# Nanobody design against a BolA family transcriptional regulator

The target is a BolA family transcriptional regulator from Alphaproteobacteria.

Target sequence: MSAMAAAIETKLREAFAPQSLIVRDVSANHAGHAGARPGGQTHFEVEIACAAFNGLNRLAMHRAVMGQLDDEFAGTLHALNIKAKGVTED

Starting nanobody, numbered sequentially along the chain: EVQLVESGGGLVQPGGSLRLSCVGSGRISDIFFIGWYRQAPGQEPEFLARILDDGSTYYADSVKGRFTISRDLAKSTVYLQMDYLKPEDTAVYYCNAILLRGSGPAWGQGTQVTVSS

Computed backbone of the complex, before any changes:
């Protein structure tokens, strides 16, 4: 697990106490193209489920997650794919 | 930066009521929503309620109908009114703020609620 992946995971666990959280460094999927950067840690995927998202639409969940990661975007984080949902408790 | 301070916890008998307060200071205009959580010893934190910046609310099923979240914008305060308290509501109660921008959430220090005869 990269340092950036660990930072993202720590931030999101502290913010939302999620029922499930997966953070993937997917930088390698983009490193094989022209313009790849040495060092990686630029492209991440987040899957997150938490009760705090219940009743939020996709845009609101996205804003909630993105808002926690300003430091990471100021660092090497370039792109983040977010798959967010509430916890099914209907 | 945003700072939160909880208050209003205490000892109460079953069936009783308490009102918790979460007072915010600092860059509170950056807050997207305020949530309440609780944690009993040996348990994972449990989400209870949320109020968004537009005033809309959401409640977990475990407390719906007994707990009410509200806010006083002039006092920069969010409240959690807890009615018909049961021994299983005993826990440390925390508020947190999820920011539109910033370096992670703001959490309060917690306030103890004990429901016991």
């Amino acid at each position: 697990m990269s340092a950036m992946a660990a930072a993202i995971e720590t931030k999101l666990r502290e913010a939302f106490a999620p029922q499930s959280l997966i953070v993937r460094d997917v930088s390698a999927n983009h490193a094989g193209h022209a313009g790849a950067r040495p060092g990686g840690q630029t492209h991440f995927e987040v899957e997150i489920a938490c009760a705090a998202f219940n009743g939020l639409n996709r845009l609101a969940m996205h804003r909630a997650v993105m808002g926690q990661l300003d430091d990471e975007f100021a660092g090497t984080l370039h792109a983040l794919n977010i798959k967010a949902k509430g916890v099914t408790e209907d | 930066e945003v700072q939160l301070v909880e208050s209003g916890g205490g000892l109460v008998q079953p069936g009783g009521s308490l009102r918790l307060s979460c007072v915010g200071s600092g860059r509170i205009s950056d807050i997207f929503f305020i949530g309440w959580y609780r944690q009993a010893p040996g348990q994972e934190p449990e989400f209870l309620a949320r109020i968004l910046d537009d005033g809309s609310t959401y409640y977990a099923d475990s407390v719906k109908g007994r707990f009410t979240i509200s806010r006083d914008l002039a006092k920069s305060t969010v409240y959690l009114q807890m009615d018909y308290l049961k021994p299983e509501d005993t826990a440390v109660y925390y508020c947190n703020a999820i920011l539109l921008r910033g370096s992670g959430p703001a959490w309060g220090q917690g306030t103890q609620v004990t429901v016991s005869s």

All structures and outcomes here are computed, not measured, and real binding may differ.

## Trial 1: Ser103His

Ser103His, in the nanobody's CDR3, leaves computed binding about level. Histidine keeps the serine's hydrogen bond to target Asp71 and adds one from its backbone to target Lys11, while framework Pro45 comes to rest against target Ala17. The extra contacts bring no clear benefit, and the starting design remains the incumbent.

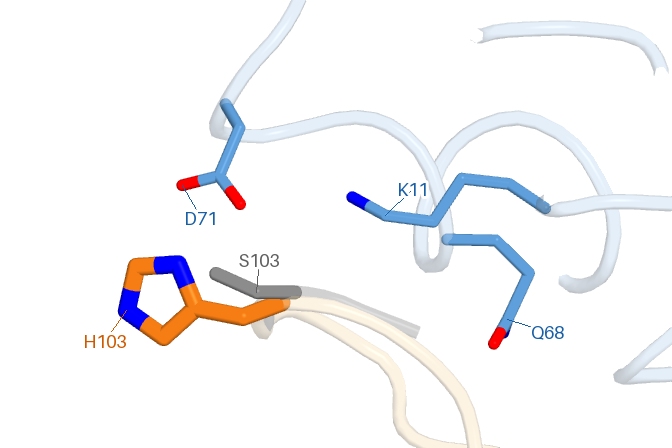
Ser103His near Lys11, Gln68 and Asp71, with the old side chain in gray, the new one in orange and target residues in blue. Only one of the repeated predictions is pictured each time, with dashes for its possible hydrogen bonds; the description keeps to bonds found in a majority of the models.

## Trial 2: Leu100Phe

With Leu100Phe in CDR3, computed binding goes up. Leucine only grazes Arg63 and Gly67 on a target helix, whereas phenylalanine packs against Arg63. A flat aromatic ring suits arginine's long chain and charged head, which plausibly explains the gain. This variant becomes the incumbent.

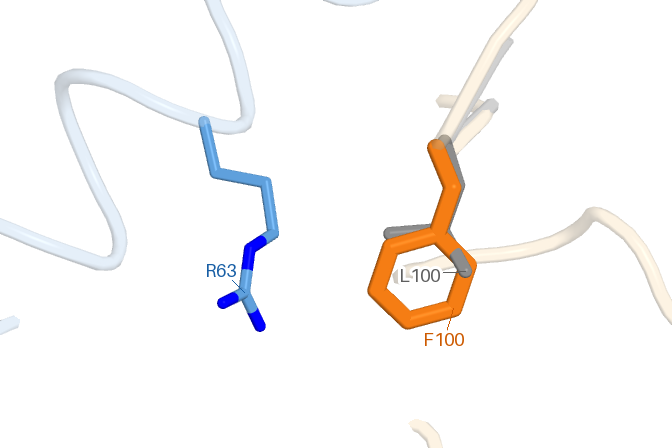
Leu100Phe beside target Arg63.

## Trial 3: Arg50Leu

The CDR2 mutation Arg50Leu is strongly disfavored by the calculation. Arginine hydrogen-bonds to the backbone of target Ala52 and Asn54 and lies against Leu56, where a helix gives way to a loop. The variant has no reliable predicted placement on the target, probably because leucine offers neither that reach nor side-chain hydrogen-bond donors.

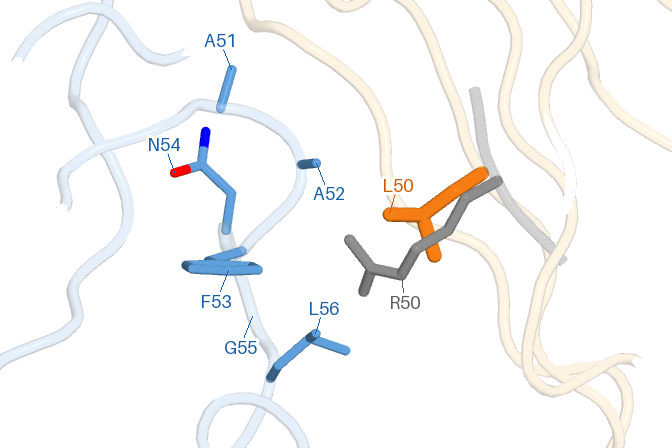
Arg50Leu with the target stretch from Ala51 to Leu56.

## Trial 4: Ile98Leu

Ile98Leu, in CDR3, sends computed binding sharply down. Isoleucine sits against target Ala15, Phe16 and Ala64, a nonpolar patch spanning two helices, and with leucine the model cannot settle on a complex. The two residues match in size but branch at different carbons, so shape seems to matter here beyond hydrophobicity.

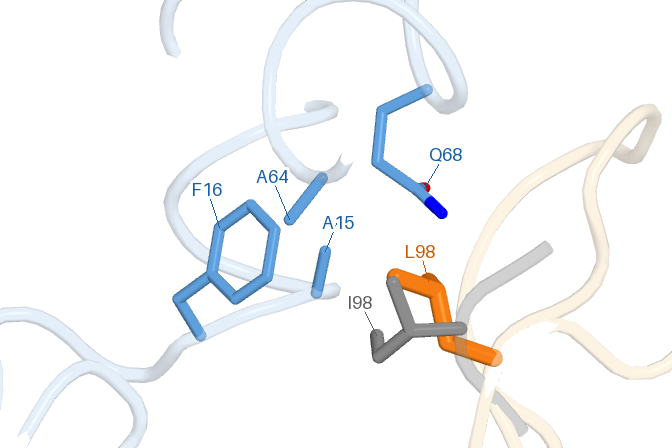
Ile98Leu among target Ala15, Phe16, Ala64 and Gln68.

## Trial 5: Leu99Ile + Ser103Val

The CDR3 pair Leu99Ile + Ser103Val is far inferior by the score. In the incumbent, Leu99 brushes target Gly67 and Gln68, while Ser103 hydrogen-bonds to target Asp71 and, through its backbone, to Lys11. No dependable binding mode emerges for the variant. Valine removes a hydroxyl, and both replacements branch close to the backbone, which could constrain the loop. Either may be responsible.

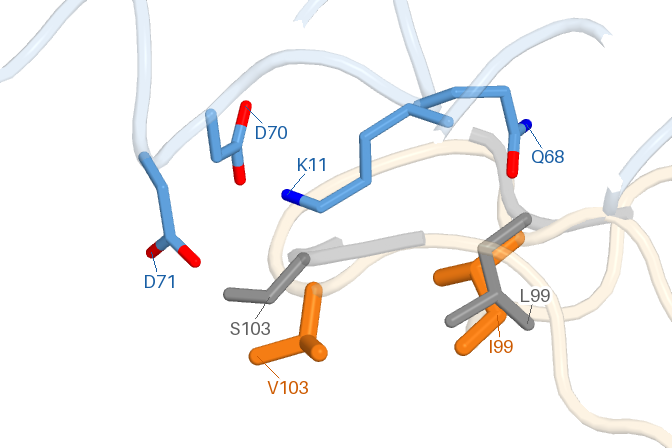
Leu99Ile + Ser103Val laid onto the incumbent's pose, near target Lys11, Gln68, Asp70 and Asp71.

## Trial 6: Phe100Trp + Ser103Leu

Computed binding drops steeply with Phe100Trp + Ser103Leu, both in CDR3. The position of the nanobody becomes uncertain, so new contacts cannot be read. Tryptophan may be too large for the place phenylalanine occupies on target Arg63, and leucine puts a nonpolar group where serine hydrogen-bonds to target Asp71. The two effects cannot be separated.

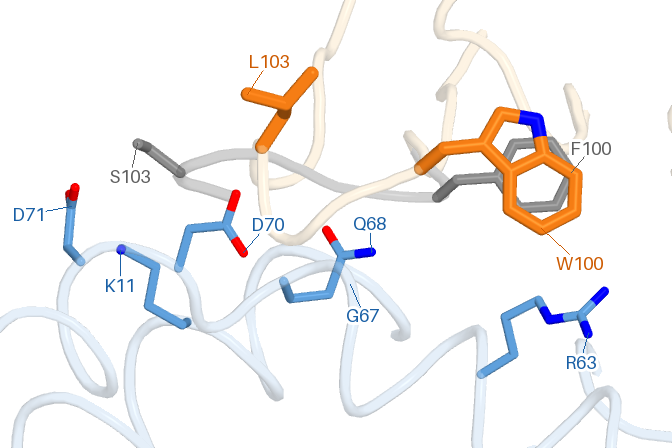
Phe100Trp + Ser103Leu laid onto the incumbent's pose, with target Lys11, Arg63, Gly67, Gln68, Asp70 and Asp71.

## Trial 7: Tyr58Ser + Gly102His

The calculation heavily disfavors Tyr58Ser + Gly102His. Tyr58, in CDR2, covers target Asn54 and Gly55 and hydrogen-bonds to Asn54 and Glu89. Gly102, in CDR3, makes backbone hydrogen bonds with target Gly67 and Asp70. The variant yields no trustworthy complex. Removing the ring on one side or adding bulk at a close backbone contact on the other could each account for that.

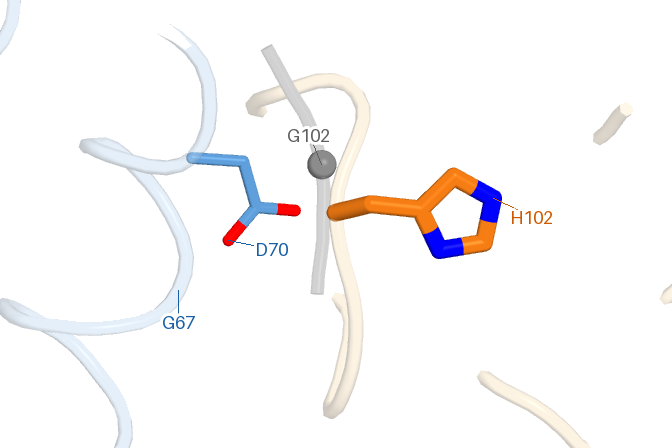
Gly102His next to target Gly67 and Asp70.

## Trial 8: Leu52Phe

Leu52Phe, in CDR2, proves much inferior by the score. The original leucine rests on Leu56 in the target loop, and with phenylalanine the model finds no convincing arrangement. Since both side chains are nonpolar, the likelier problem is that a larger, rigid ring does not fit.

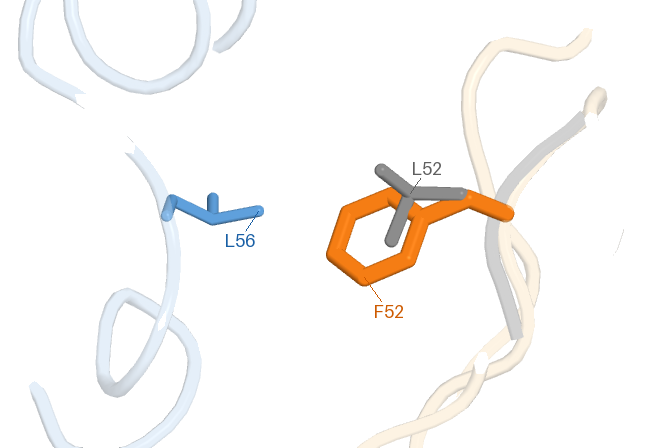
Leu52Phe laid onto the incumbent's pose, beside target Leu56.

## Trial 9: Arg50Tyr

For Arg50Tyr in CDR2, computed binding falls a long way. As with leucine here, the complex is left poorly defined. Tyrosine is long and can donate a hydrogen bond, but its single hydroxyl apparently cannot replace arginine's bonds to the backbone of target Ala52 and Asn54. Both results point to a need for arginine's flexible reach and spread of donors.

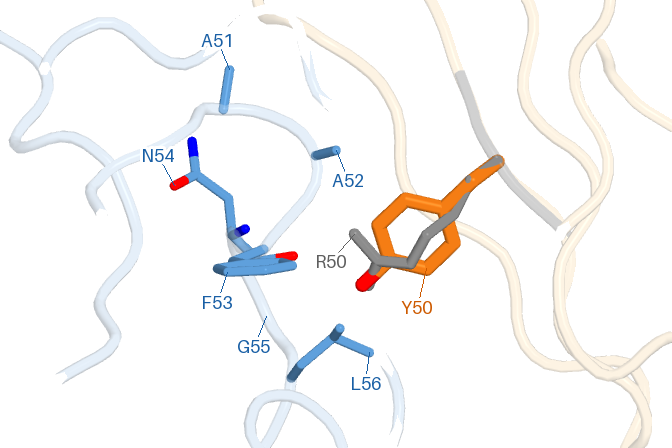
Arg50Tyr laid onto the incumbent's pose, along target Ala51 to Leu56.

## Trial 10: Pro105Tyr

Pro105Tyr, in CDR3, is neither favored nor disfavored by the calculation. Tyrosine retains proline's packing on target Glu14 and Ala15 and adds a hydrogen bond to Glu14. Nearby, Gly102 loses its backbone-to-backbone bonds with target Gly67 and Asp70, while Ser103 gains bonds to the backbone of Gly67, Asp70 and Asp71. Tyr58 also loses its bond to target Asn54. Gains and losses seem to cancel, and the incumbent stays.

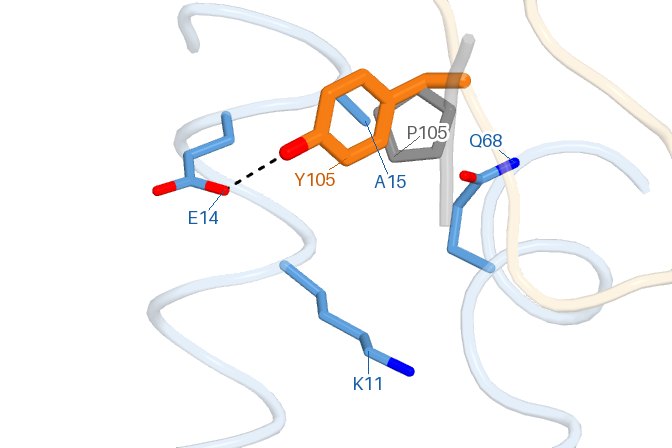
Pro105Tyr with target Lys11, Glu14, Ala15 and Gln68.

## Trial 11: Gly102Ser

Gly102Ser, in CDR3, is superior by the score. Serine preserves glycine's backbone bonds with target Gly67 and Asp70, and its hydroxyl adds bonds to Gln68 and the Gly67 backbone. A small polar group seems well suited to this helix end. The gain comes although Tyr58 loses its bond to target Asn54, Gly104 its backbone bond with Gln68, and framework Trp107 its packing on Glu14. The incumbent now carries Phe100 and Ser102.

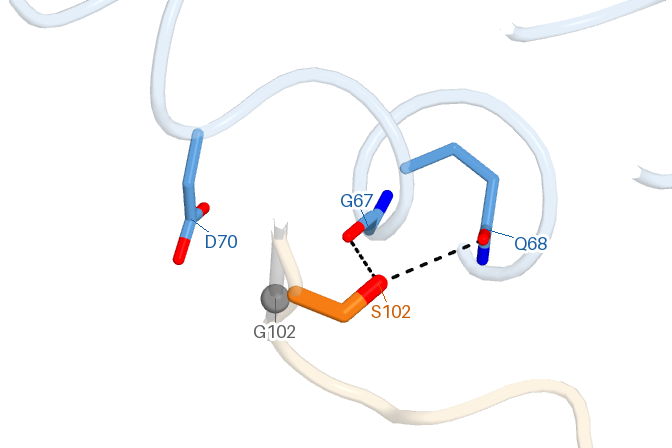
Gly102Ser against target Gly67, Gln68 and Asp70.

## Trial 12: Leu52Thr + Pro105Ala

The calculation favors Leu52Thr + Pro105Ala, in CDR2 and CDR3 respectively. Threonine makes only marginal contact with target Leu56, where leucine packs, and alanine keeps proline's contact with target Glu14 but not Ala15. Ser102 gives up its hydroxyl bonds and its backbone-to-backbone bond with target Asp70, while the nanobody's Arg101 forms a salt bridge with that aspartate.

Removing proline's ring may let CDR3 relax into this charge pairing, but neither mutation is tested alone, so neither can take the credit. Both pass into the incumbent.

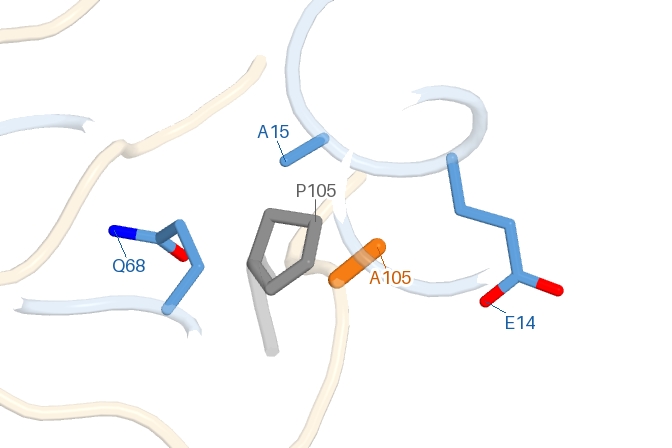
Pro105Ala near target Glu14, Ala15 and Gln68.

## Trial 13: Ser103His

On this incumbent, Ser103His takes computed binding far down. Ser103 now has only slight contact with target Lys11 and Asp71, whereas histidine packs on Asp71 and hydrogen-bonds to it. However, the salt bridge from Arg101 to target Asp70 and the backbone bond from Ser102 to target Gly67 disappear, and Ala105 shifts from target Glu14 to Ala15. The same mutation is neutral in trial 1, suggesting that its cost lies in disturbing the present arrangement of CDR3.

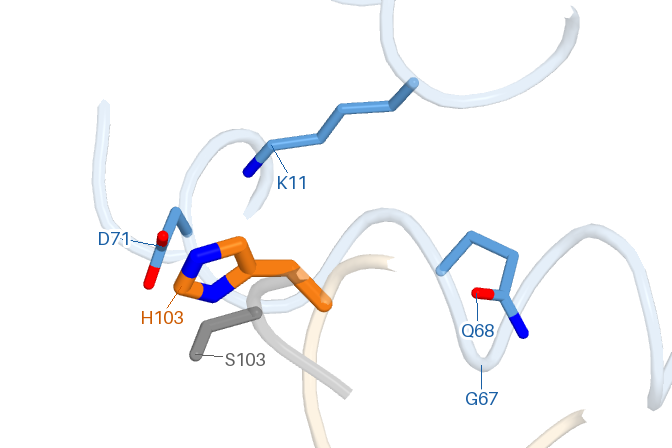
Ser103His with target Lys11, Gly67, Gln68 and Asp71.

## Trial 14: Ser102His

Ser102His, in CDR3, is markedly inferior by the score. Serine's backbone bond with target Gly67 and its packing on Gln68 give way to a backbone bond to Asp70. The Arg101 salt bridge breaks, Ala105 moves from target Glu14 to Ala15, and Phe33 in CDR1 picks up contact with target Ala52. Histidine is probably too bulky where glycine and serine fit, a reading consistent with trial 7.

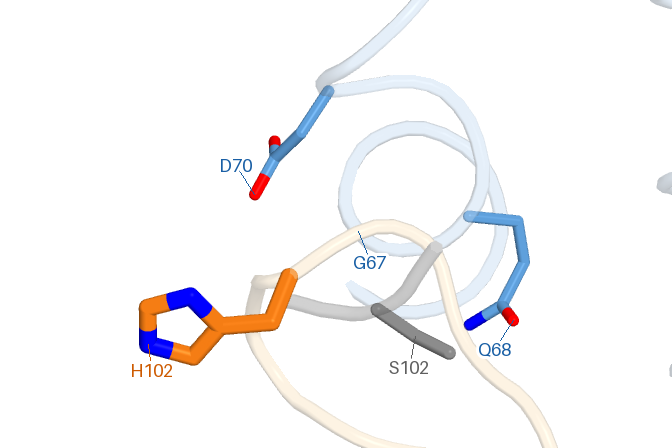
Ser102His beside target Gly67, Gln68 and Asp70.

## Trial 15: Phe32Gln + Leu99Asn

Phe32Gln + Leu99Asn is disfavored by a wide margin in the calculation. Phe32, in CDR1, lies across target Ala60, Arg63 and Ala64. Glutamine hydrogen-bonds to the backbone of both alanines but packs only on Ala64. In CDR3, Asn99 merely skims target Gly67 and Gln68, without Leu99's backbone bond to Gln68. The Arg101 salt bridge and Ala105's contact with target Glu14 also go. Polar groups may be a poor trade for nonpolar ones here, though the blame cannot be assigned to either mutation.

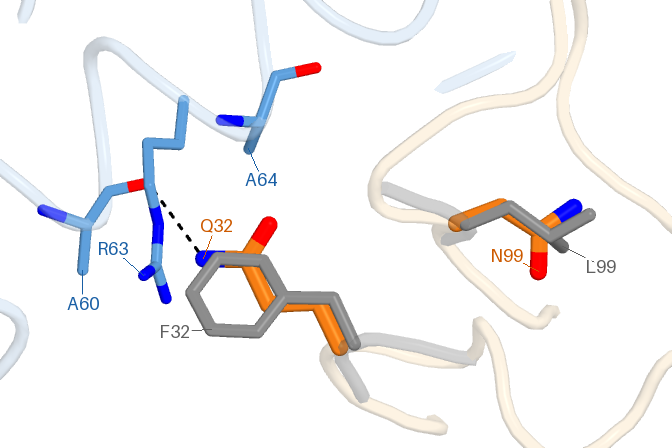
Phe32Gln + Leu99Asn with target Ala60, Arg63 and Ala64.

## Trial 16: Ser103Gln

Computed binding goes down substantially with Ser103Gln in CDR3. Serine lies at the edge of target Lys11 and Asp71, and glutamine finds no lasting partner. Ser102 gains a bond to the backbone of target Gln68, but Asn96 loses its bond to target Ala15, Arg101 its salt bridge and Ala105 its contact with target Glu14. As in trial 13, a larger residue seems to unsettle this version of the loop, even though it is polar.

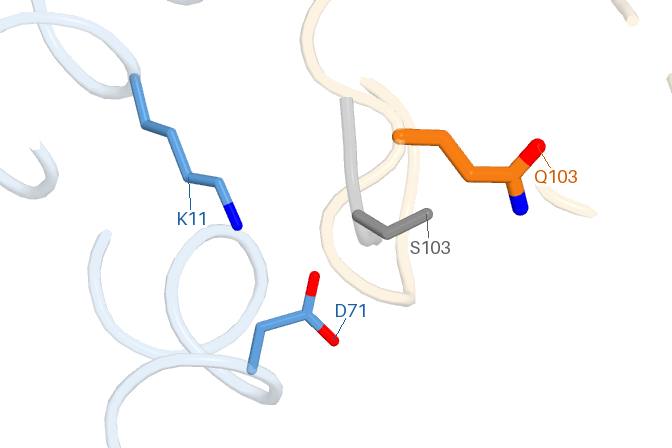
Ser103Gln near target Lys11 and Asp71.

## Trial 17: Leu99Tyr

By the score, Leu99Tyr in CDR3 is greatly inferior. Tyrosine keeps leucine's backbone bond to target Gln68 and adds no contact, while Asn96 loses its bond to the backbone of target Ala15. These changes hardly explain so large a drop. The side chain may matter mainly for the shape of the loop.

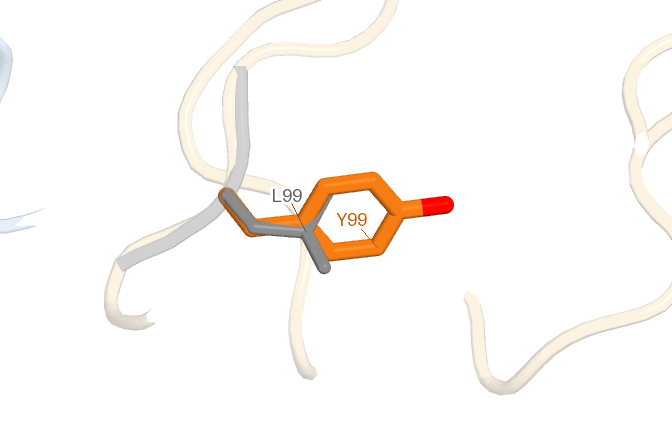
Leu99Tyr, with no target residue close enough to be drawn.

## The best design and what this target wants

The best design is the incumbent from trial 12, carrying Leu52Thr + Leu100Phe + Gly102Ser + Pro105Ala. Its computed binding is far above that of the starting nanobody, and its interface is predicted with confidence.

Final sequence: EVQLVESGGGLVQPGGSLRLSCVGSGRISDIFFIGWYRQAPGQEPEFLARITDDGSTYYADSVKGRFTISRDLAKSTVYLQMDYLKPEDTAVYYCNAILFRSSGAAWGQGTQVTVSS

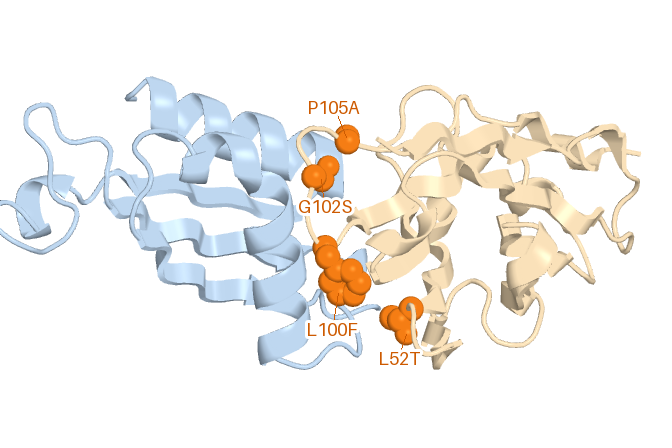
The whole final complex, with the target in pale blue, the nanobody in pale orange and side chains that differ from the start as orange spheres.

On the target's helices, the predictions favor well-fitted nonpolar side chains: the nanobody's Ile98 on Ala15, Phe16 and Ala64, and its Phe100 on Arg63. Phe32 covers Ala60, Arg63 and Ala64, although it is changed only as part of a pair.

At the target's loop, they favor Arg50 for reaching the backbone of Ala52 and Asn54. The nanobody's Tyr58 packs on Asn54 and Gly55, and framework Phe47 on Ala51 and Ala52. Neither is tested alone. Binder position 52 accepts a small threonine, at least alongside Ala105.

Around target Gly67 to Asp71, the predictions favor small serines at binder positions 102 and 103, with Leu99 retained and Arg101 able to pair with Asp70. Across the interface, Asn96 and Trp107 hydrogen-bond to the backbone of target Ala15 and Glu14. Position 105 tolerates side chains of quite different sizes.

The calculations argue against leucine or tyrosine at binder position 50, leucine at 98, aromatic rings at 52 or 99, histidine at 102 and, in the final loop, larger residues at 103. A new contact at the mutated position is a poor guide unless the rest of CDR3 keeps its hold on the target.